Client: How does this starting minibinder sit on its target, a lipase from Mycobacteriales?

Target: MRITAGLAAVVLGVTLTATATAAPDSGSGGTPTAAAGTTIEPPIDCTPTAAHPNPVVVLPGGDGTTAQTADQWSTMLGALRDAGYCTVLFQGGIIDGTRWAGDIPSEANQVADFITKVRKTTGADKIELIAHSAGTIVSNDYLKLLGGAPNVNHAVFITPEARGCDGAGLLTAMGIKNSPVTPVQLLQALPFLPSVLATLSPSNAAAMEMAPTSAIYQAIFATQVTQPGVTYSVIATRNDQLATPAPACSLIDEPGVVNAVYEDLFPGATPVDHSLIRSSTDTAGWVLQQLQR

Starting design: DEIFENLEEIIDDEFEKFIEKTEEKLKNKGDDEAKKELFEEVVKVLDKIFEKFKKIDPDIEYSEDDIRKLVVAILIYGEEI

Co-folded model of the target and the binder:
């Protein structure tokens, strides 16, 4: 066990460089790194008020495309702005229209740069951070690994990917009855597979690196996720077919975290799923309550 | 350790065959055709690996259709988070 998986990953990484790009092998132990992707920065043309002194930075998930962002987030952004928050939505890591598709550490730096611009332009000491799905992974990289915690008052995570997510819900949705492995287990057992699948779909590189064997996953999740001075709130849905087992793999079971389940808060509401939850008026109302904690 | 050593050899052998075969098949193909061929080669490699796993643990049951769906599930997962 000791070296077998690590050796296979090294061998497969070296071999896969011949199929991915013409770039030379960087030497020992390298798996190919994903590109950073591009960004879409909004204008920062609002001013915080005394009632709401912290601008809100929204990081959407990786779902759909950048062409869909306005429709996906209209309810949330509308609710925040109607409540008086200076609110901006930042999109990073864009490859072929997919957000957060590339190298997660590089994408966290894109977020750090944008948050610096927001604080400088508005004069605010701190921001409020709202993130969905893959946006939460980039948020945790920023908060925990880039020293971002002093710049953030609240972190509100909507169906985050946290510990123990396995992708098995998609097998059920696709009618696969007897798979001996989950998607995550397959990625762990076959170290060559992430790079090959990233070749098939370059916009999937970051997601392929979210297996527990990856350096970035371990850096975020092997130890305490939450950072001092930041107030964390999490909302999950039992109907999640991406972040599975739901709701458990979305929750951050650490002191002081509010961990909510949509169906418990809003019994009888119209059903949501991994993506639709960020478009719910009930979710937007809950987010507004979390920003008052 | 013997089980993991067998798995390592299976993985290394099938991977080398996959790279050699895939580089030849994708030579001079258009981007969309190359992606279709790459997908089919991934399915074939996984099928060979799972057949060898089945020899180690006969209780493993799967079909080629299950493998295709598993590959698609991984790609959907990455596109939707």
């Amino acid at each position: 066990m000791r070296i077998t998986a690590g050796l296979a990953a090294v061998v497969l990484g070296v071999t896969l460089t011949a199929t991915a790009t013409a770039a030379p092998d960087s030497g020992s132990g390298g798996t190919p790194t994903a590109a950073a992707g591009t960004t879409i920065e909004p204008p920062i043309d609002c001013t915080p008020t005394a009632a709401h002194p912290n601008p809100v930075v929204v990081l959407p998930g990786g779902d759909g495309t950048t062409a869909q962002t306005a429709d996906q987030w209209s309810t949330m952004l509308g609710a925040l702005r109607d409540a008086g928050y200076c609110t901006v939505l930042f999109q990073g890591g864009i490859i072929d229209g997919t957000r957060w598709a590339g190298d997660i550490p590089s994408e966290a730096n894109q977020v750090a740069d944008f948050i610096t611009k927001v604080r400088k332009t508005t004069g605010a000491d701190k921001i409020e951070l709202i993130a969905h799905s893959a946006g939460t992974i980039v948020s945790n990289d920023y908060l925990k690994l880039l020293g971002g915690a002093p710049n953030v008052n609240h972190a509100v995570f909507i169906t985050p990917e946290a510990r123990g997510c396995d992708g098995a819900g998609l097998l059920t949705a696709m009618g696969i009855k007897n798979s001996p492995v989950t998607p995550v287990q397959l990625l762990q057992a076959l170290p060559f597979l992430p790079s090959v699948l990233a070749t098939l779909s370059p916009s999937n590189a970051a997601a392929m690196e979210m297996a527990p064997t990856s350096a970035i996953y371990q850096a975020i999740f092997a130890t305490q996720v939450t950072q001092p001075g930041v107030t964390y709130s999490v909302i999950a849905t039992r109907n999640d077919q991406l972040a599975t087992p739901a709701p458990a793999c979305s929750l951050i079971d650490e002191p002081g975290v509010v961990n909510a389940v949509y169906e418990d808060l809003f019994p009888g509401a119209t059903p949501v799923d991994h993506s639709l939850i960020r478009s719910s008026t009930d979710t937007a109302g809950w987010v507004l309550q979390q920003l008052q904690r | 350790d013997e089980i993991f050593e067998n798995l390592e050899e299976i993985i290394d052998d099938e991977f080398e065959k996959f790279i050699e075969k895939t580089e030849e098949k994708l030579k001079n193909k258009g981007d969309d055709e190359a992606k279709k061929e790459l997908f089919e080669e991934v399915v074939k490699v996984l099928d060979k690996i799972f057949e060898k796993f089945k020899k180690i643990d006969p209780d493993i049951e799967y079909s080629e259709d299950d493998i295709r769906k598993l590959v698609v599930a991984i790609l959907i997962y990455g596109e939707e988070i």

Consultant: All structures and binding outcomes here are computed, not measured. The binder's first two helices cover a hydrophobic target patch around Phe192, Val196 and Leu200. Its third helix lies against target Leu170, Met174 and Leu197, and its terminal Ile81 forms backbone hydrogen bonds with target Gly62, Ser133 and Ala134.

Client: Call the best design so far the parent. What does the first step, Asp12→Tyr with Phe15→Tyr, do?

Consultant: Predicted affinity is essentially unchanged, so the parent stays. Loop position 12 has no lasting target contact either way. In the first helix, Tyr15 loses target Leu12 but keeps an aromatic ring against target Phe192, which may suffice.

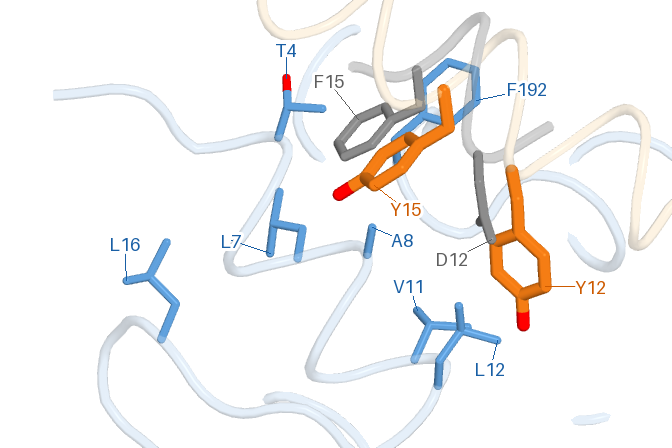
Phe15→Tyr and Asp12→Tyr with target Leu12 and Phe192; old side chains are gray, new ones orange and target residues blue. The close-ups each come from a single predicted structure, whose polar contacts are dashed; some don't hold up in repeat predictions, and the text doesn't count them.

Client: What about Glu23→Lys, Tyr62→Met and Tyr77→Trp?

Consultant: Computed binding goes up sharply, and all three carry forward. Two previously idle positions engage: Lys23 hydrogen-bonds to target Ser195, and Met62 meets target Ser179 and Pro180. Trp77 trades a hydrogen bond to target Glu161 for one to the target's Leu242 backbone. The pose also moves, and no single replacement can take the credit.

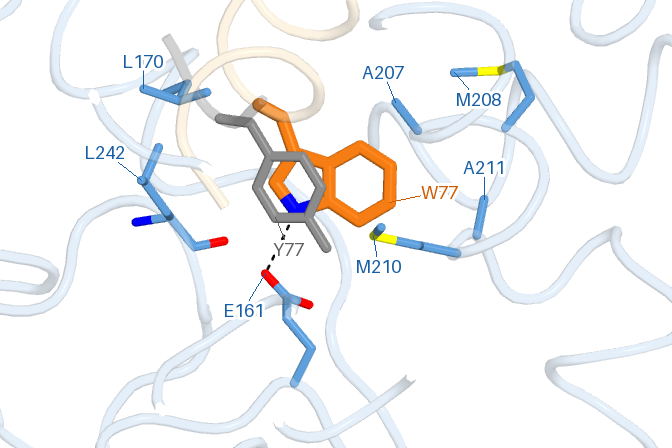
Tyr77→Trp with target Glu161, Met210 and Leu242.

Client: And Lys29→Tyr, Phe53→Ile and Ala73→Trp?

Consultant: This step is predicted to be very damaging and is dropped. No reliable pose emerges. In the parent, Lys29 is off the interface, Phe53 touches target Pro180, and Ala73 grazes target Leu170, Leu171 and Met174. Tryptophan might be too bulky there, but that is conjecture.

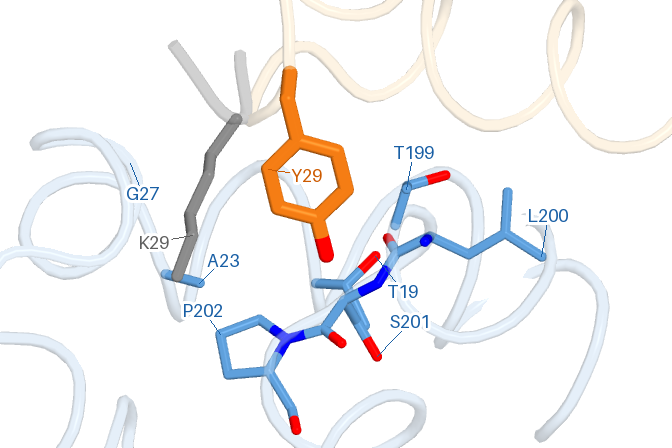
Lys29→Tyr, laid onto the parent's pose, with target Ala23, Thr199 and Leu200.

Client: How does Ile74→Ala fare?

Consultant: It is predicted to be tolerated, without displacing the parent. In the third helix, alanine keeps target Leu187 but loses Pro183 and Leu197. The binder resettles, bringing its Ala73 against target Met174 and Pro183, which may compensate.

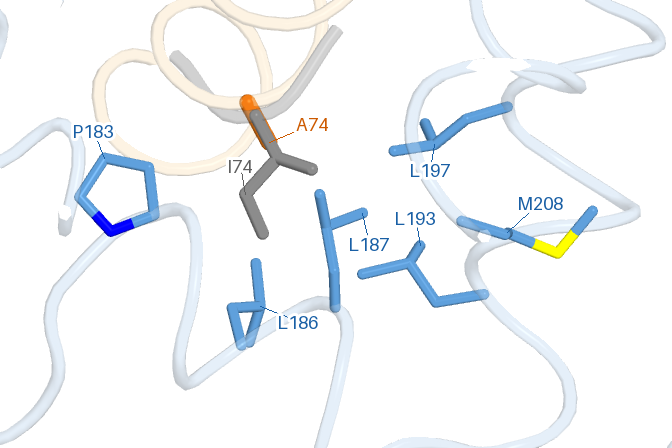
Ile74→Ala with target Pro183, Leu187 and Leu197.

Client: What happens with Phe4→Val and Ile81→Gln?

Consultant: Computed binding holds about level, and neither is kept. Val4 gives up phenylalanine's contacts with target Val181, Ala189 and Leu190. Gln81 loses target Met210 and Leu242 but retains the terminal hydrogen bonds, plausibly because they use the binder's backbone.

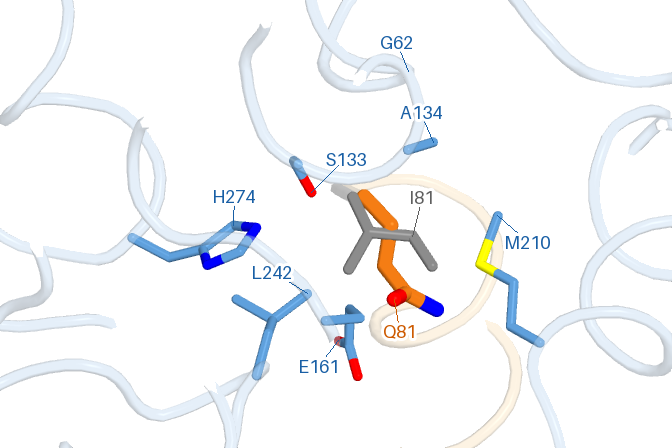
Ile81→Gln with target Gly62, Ser133 and Ala134.

Client: And Ile3→Leu?

Consultant: Predicted affinity increases, making this the parent. Isoleucine has no stable contact from this loop, whereas leucine, branching farther from the backbone, brushes target Pro180 and Val181. Such light contact hardly explains the gain.

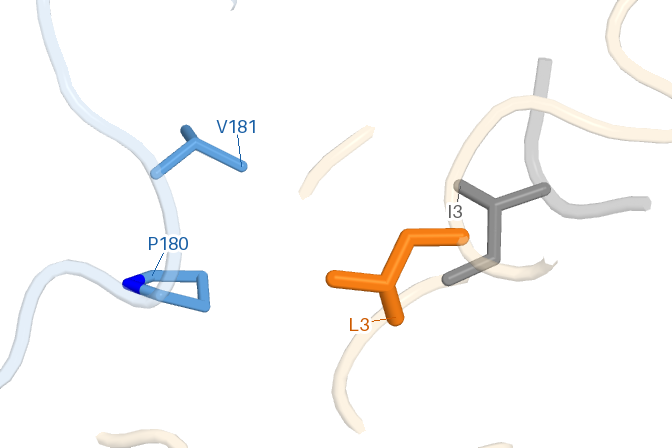
Ile3→Leu with target Pro180 and Val181.

Client: What of Leu3→Met, Lys35→Tyr and Trp77→Arg?

Consultant: That variant is predicted to bind far more weakly and is discarded. Met3 rests on target Pro180, and position 35 remains a glancing contact. Trp77, which in this parent meets target Glu161 and Leu242, gives way to an arginine that salt-bridges Glu161 but leaves Leu242. A broad ring may suit this partly nonpolar site better than a charge, though the other replacements and a shifted pose cloud that reading.

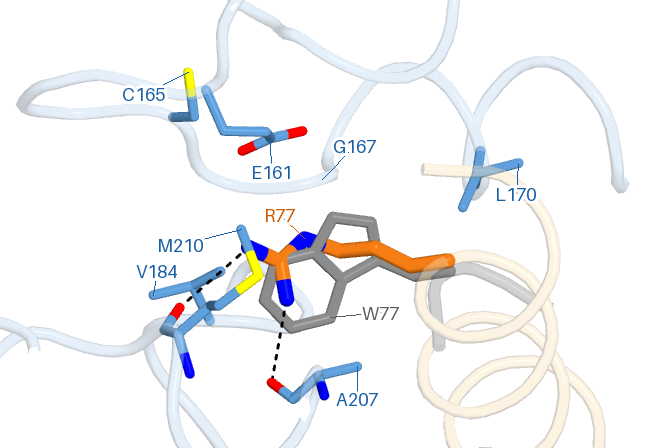
Trp77→Arg with target Glu161, Leu170, Ala207 and Met210.

Client: What does Leu75→Lys do?

Consultant: Computed binding goes down, so leucine stays. From the third helix it contacts target Val11 and Asn204, while lysine only skims Ser201 and Asn204 as the pose moves. Losing nonpolar contact is a likely cost.

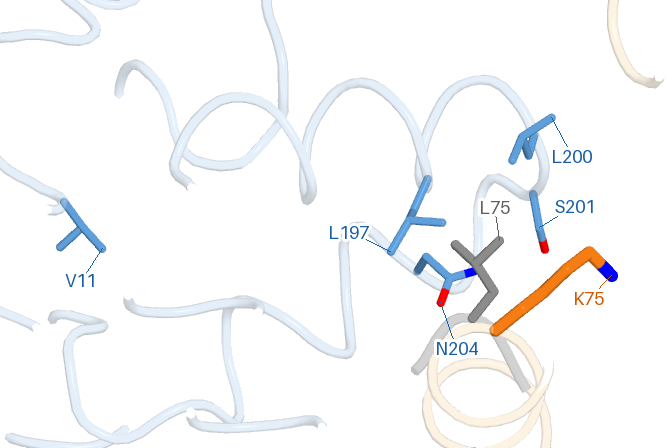
Leu75→Lys with target Val11, Ser201 and Asn204.

Client: How about Asp1→Asn with Val42→Ala?

Consultant: The pair is predicted to be advantageous and joins the parent. Asn1 newly grazes target Val181 and Gln185, while Ala42 eases away from target Val196. Along the second helix, Leu38 gains target Thr199, and Leu46 and Ile49 gain target Phe192. The smaller side chain may let that helix settle, but neither replacement is tested alone.

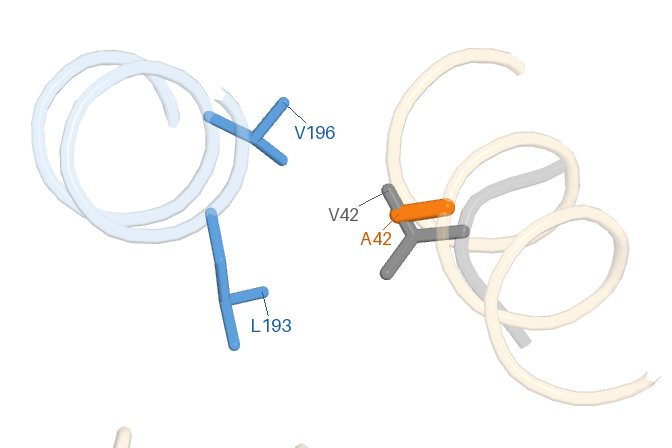
Val42→Ala with target Leu193 and Val196.

Client: What does Ile74→Ala do in this parent?

Consultant: Predicted affinity decreases this time, and isoleucine remains. Alanine again loses target Pro183 and Leu197, and now binder Phe50 also leaves target Val181 and Leu186. Whether the missing bulk can be compensated seems to depend on the rest of the binder.

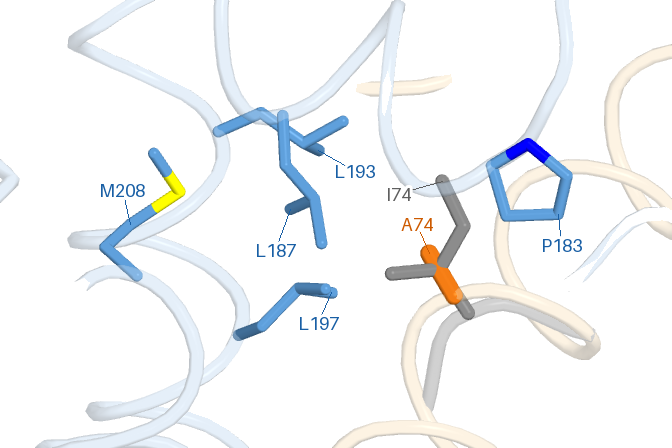
Ile74→Ala with target Pro183, Leu187 and Leu197.

Client: And Leu75→Lys in this parent?

Consultant: Computed binding goes down steeply, so it is rejected again. Leucine here lies against target Leu197, Leu200 and Asn204; lysine loses Leu200 and makes only faint contacts. The binder shifts, breaking its Lys23 hydrogen bond to target Ser195. Both attempts suggest that a charge suits this largely hydrophobic spot poorly.

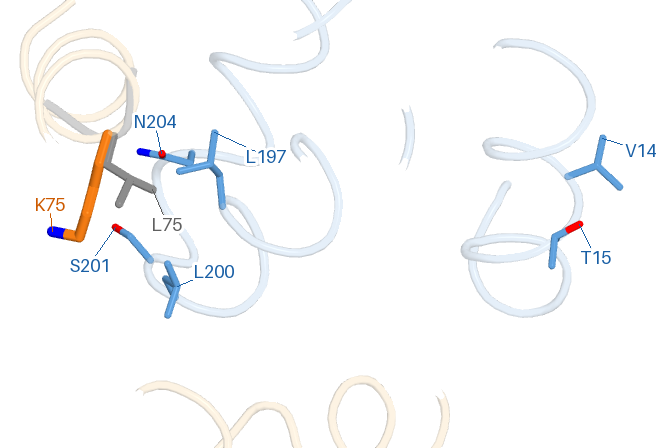
Leu75→Lys with target Leu197, Leu200 and Asn204.

Client: What follows from Met62→Gln?

Consultant: Predicted affinity decreases greatly, and methionine is retained. It reaches from a binder loop to target Ile176 and Ser179, whereas glutamine meets target Pro180 instead. The two are similar in length, so a polar amide is probably a poor substitute for the thioether beside Ile176.

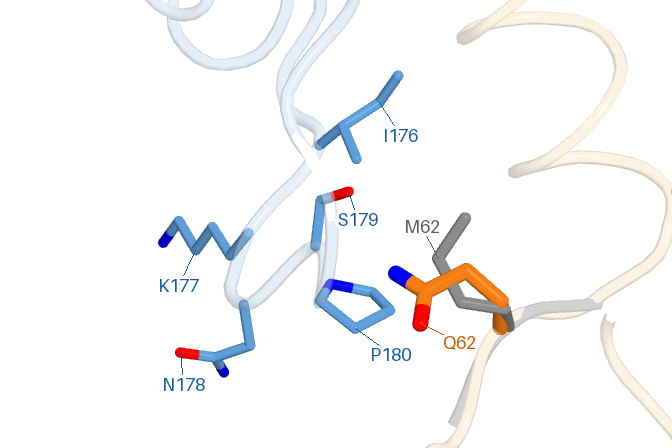
Met62→Gln with target Ile176, Ser179 and Pro180.

Client: And the step with Ile19→Met, Lys69→Tyr and Leu70→Met?

Consultant: Together they are predicted to be highly damaging, and none is kept. Met19 loses isoleucine's hold on target Phe192 and Val196. Tyr69 adds hydrogen bonds to the backbone of target Ile3 and Thr4, and Met70 keeps leucine's partners. Binder Lys23 also lets go, so a loosened first helix may outweigh the new bonds, though the cause is not isolated.

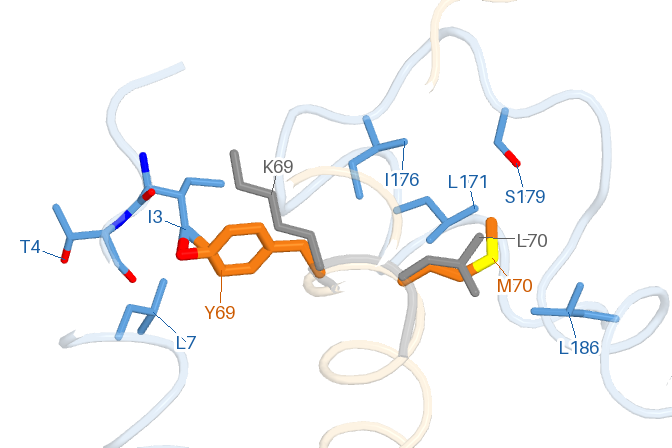
Lys69→Tyr and Leu70→Met with target Ile3, Thr4, Leu171 and Leu186.

Client: How does Leu38→Val turn out?

Consultant: The design is predicted to bind much more weakly, so the parent stands. From the second helix, leucine spans target Val196 and Thr199; the shorter valine meets Leu200 instead. The pose shifts, with binder Ile11 leaving target Phe192 and binder Ile19 leaving target Val196. Reach appears to matter here, and valine also favors helices less.

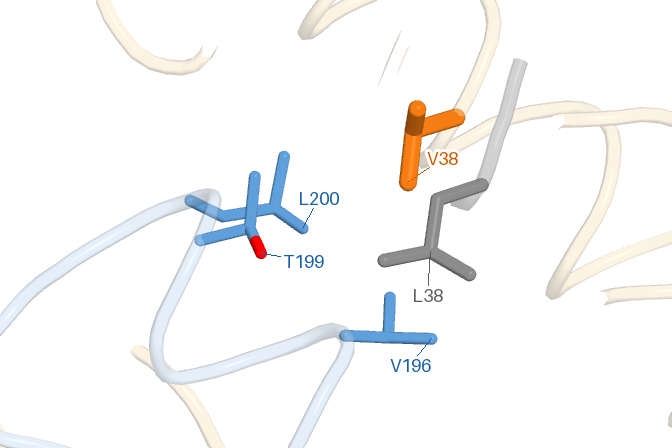
Leu38→Val with target Val196, Thr199 and Leu200.

Client: What about Leu26→Ile?

Consultant: Computed binding goes up, giving a new parent. This first-helix position keeps target Thr199 but loses a backbone hydrogen bond with target Ala23, while binder Leu46 gains target Leu193. Subtle repacking may help; the local contacts alone do not explain it.

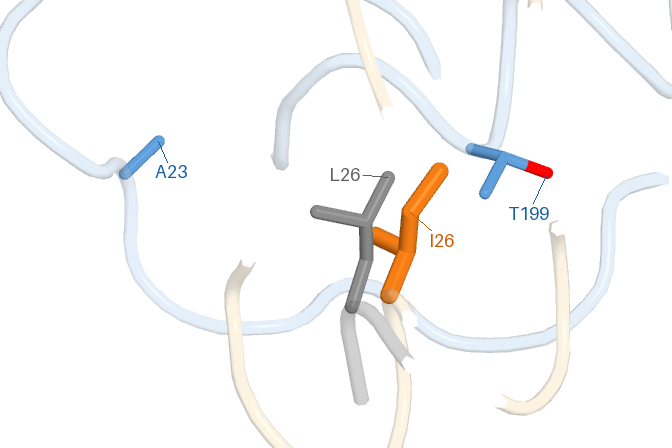
Leu26→Ile with target Ala23 and Thr199.

Client: And Ile74→Ala together with Ile81→Gln?

Consultant: Predicted affinity decreases sharply, and both are set aside. Ala74 again loses target Pro183 and Leu197. Gln81 keeps the backbone hydrogen bonds but exchanges target Leu242 for Glu161. As the pose moves, binder Ile19 and Ile26 lose target Val196 and Thr199, respectively. Earlier tolerance need not carry over to a new combination or parent.

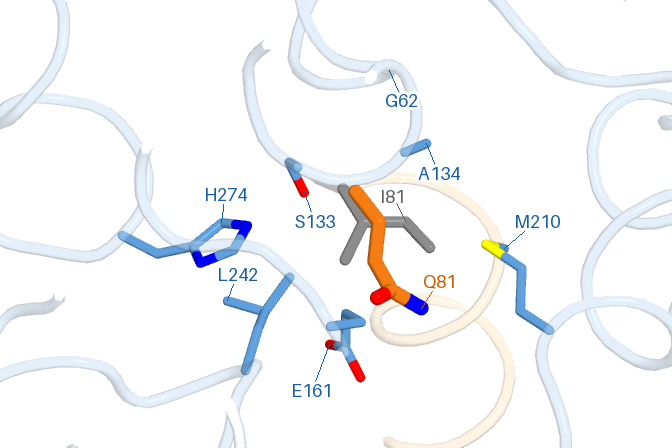
Ile81→Gln with target Ser133, Glu161, Met210 and Leu242.

Client: Which design is best overall?

Consultant: The parent carrying Asp1→Asn, Ile3→Leu, Glu23→Lys, Leu26→Ile, Val42→Ala, Tyr62→Met and Tyr77→Trp. It is predicted to bind far more tightly than the start, with a confidently modelled interface.

Its sequence: NELFENLEEIIDDEFEKFIEKTKEKIKNKGDDEAKKELFEEAVKVLDKIFEKFKKIDPDIEMSEDDIRKLVVAILIWGEEI

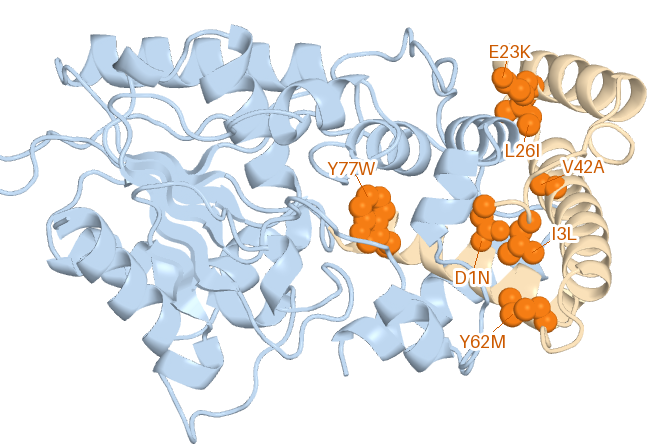
The final complex, with the target pale blue, the binder pale orange and side chains that differ from the start as orange spheres.

Client: So what does this target want from a binder?

Consultant: The predictions favor broad hydrophobic coverage. Binder Phe15, Ile19, Leu38, Leu46 and Ile49 cover the target's Phe192 and Val196 patch, with leucine's reach preferred at 38 and isoleucine nearby at 26. Binder Ile74 and Leu75 supply nonpolar bulk against target Leu197, as Met62 does against target Ile176.

Hydrogen bonds complete the fit: binder Lys23 to target Ser195, binder Trp77 to target Glu161, and the backbone of binder residue 81 to target Gly62, Ser133 and Ala134. Lys23 and Trp77 are supported only as part of a group.

The predictions argue against lysine at 75, glutamine at 62, valine at 38 and, in the later parents, alanine at 74. Tryptophan at 73, arginine at 77 and methionine at 19 are suspect on less direct evidence. Here, new polar bonds are no reason to give up well-fitted nonpolar contact.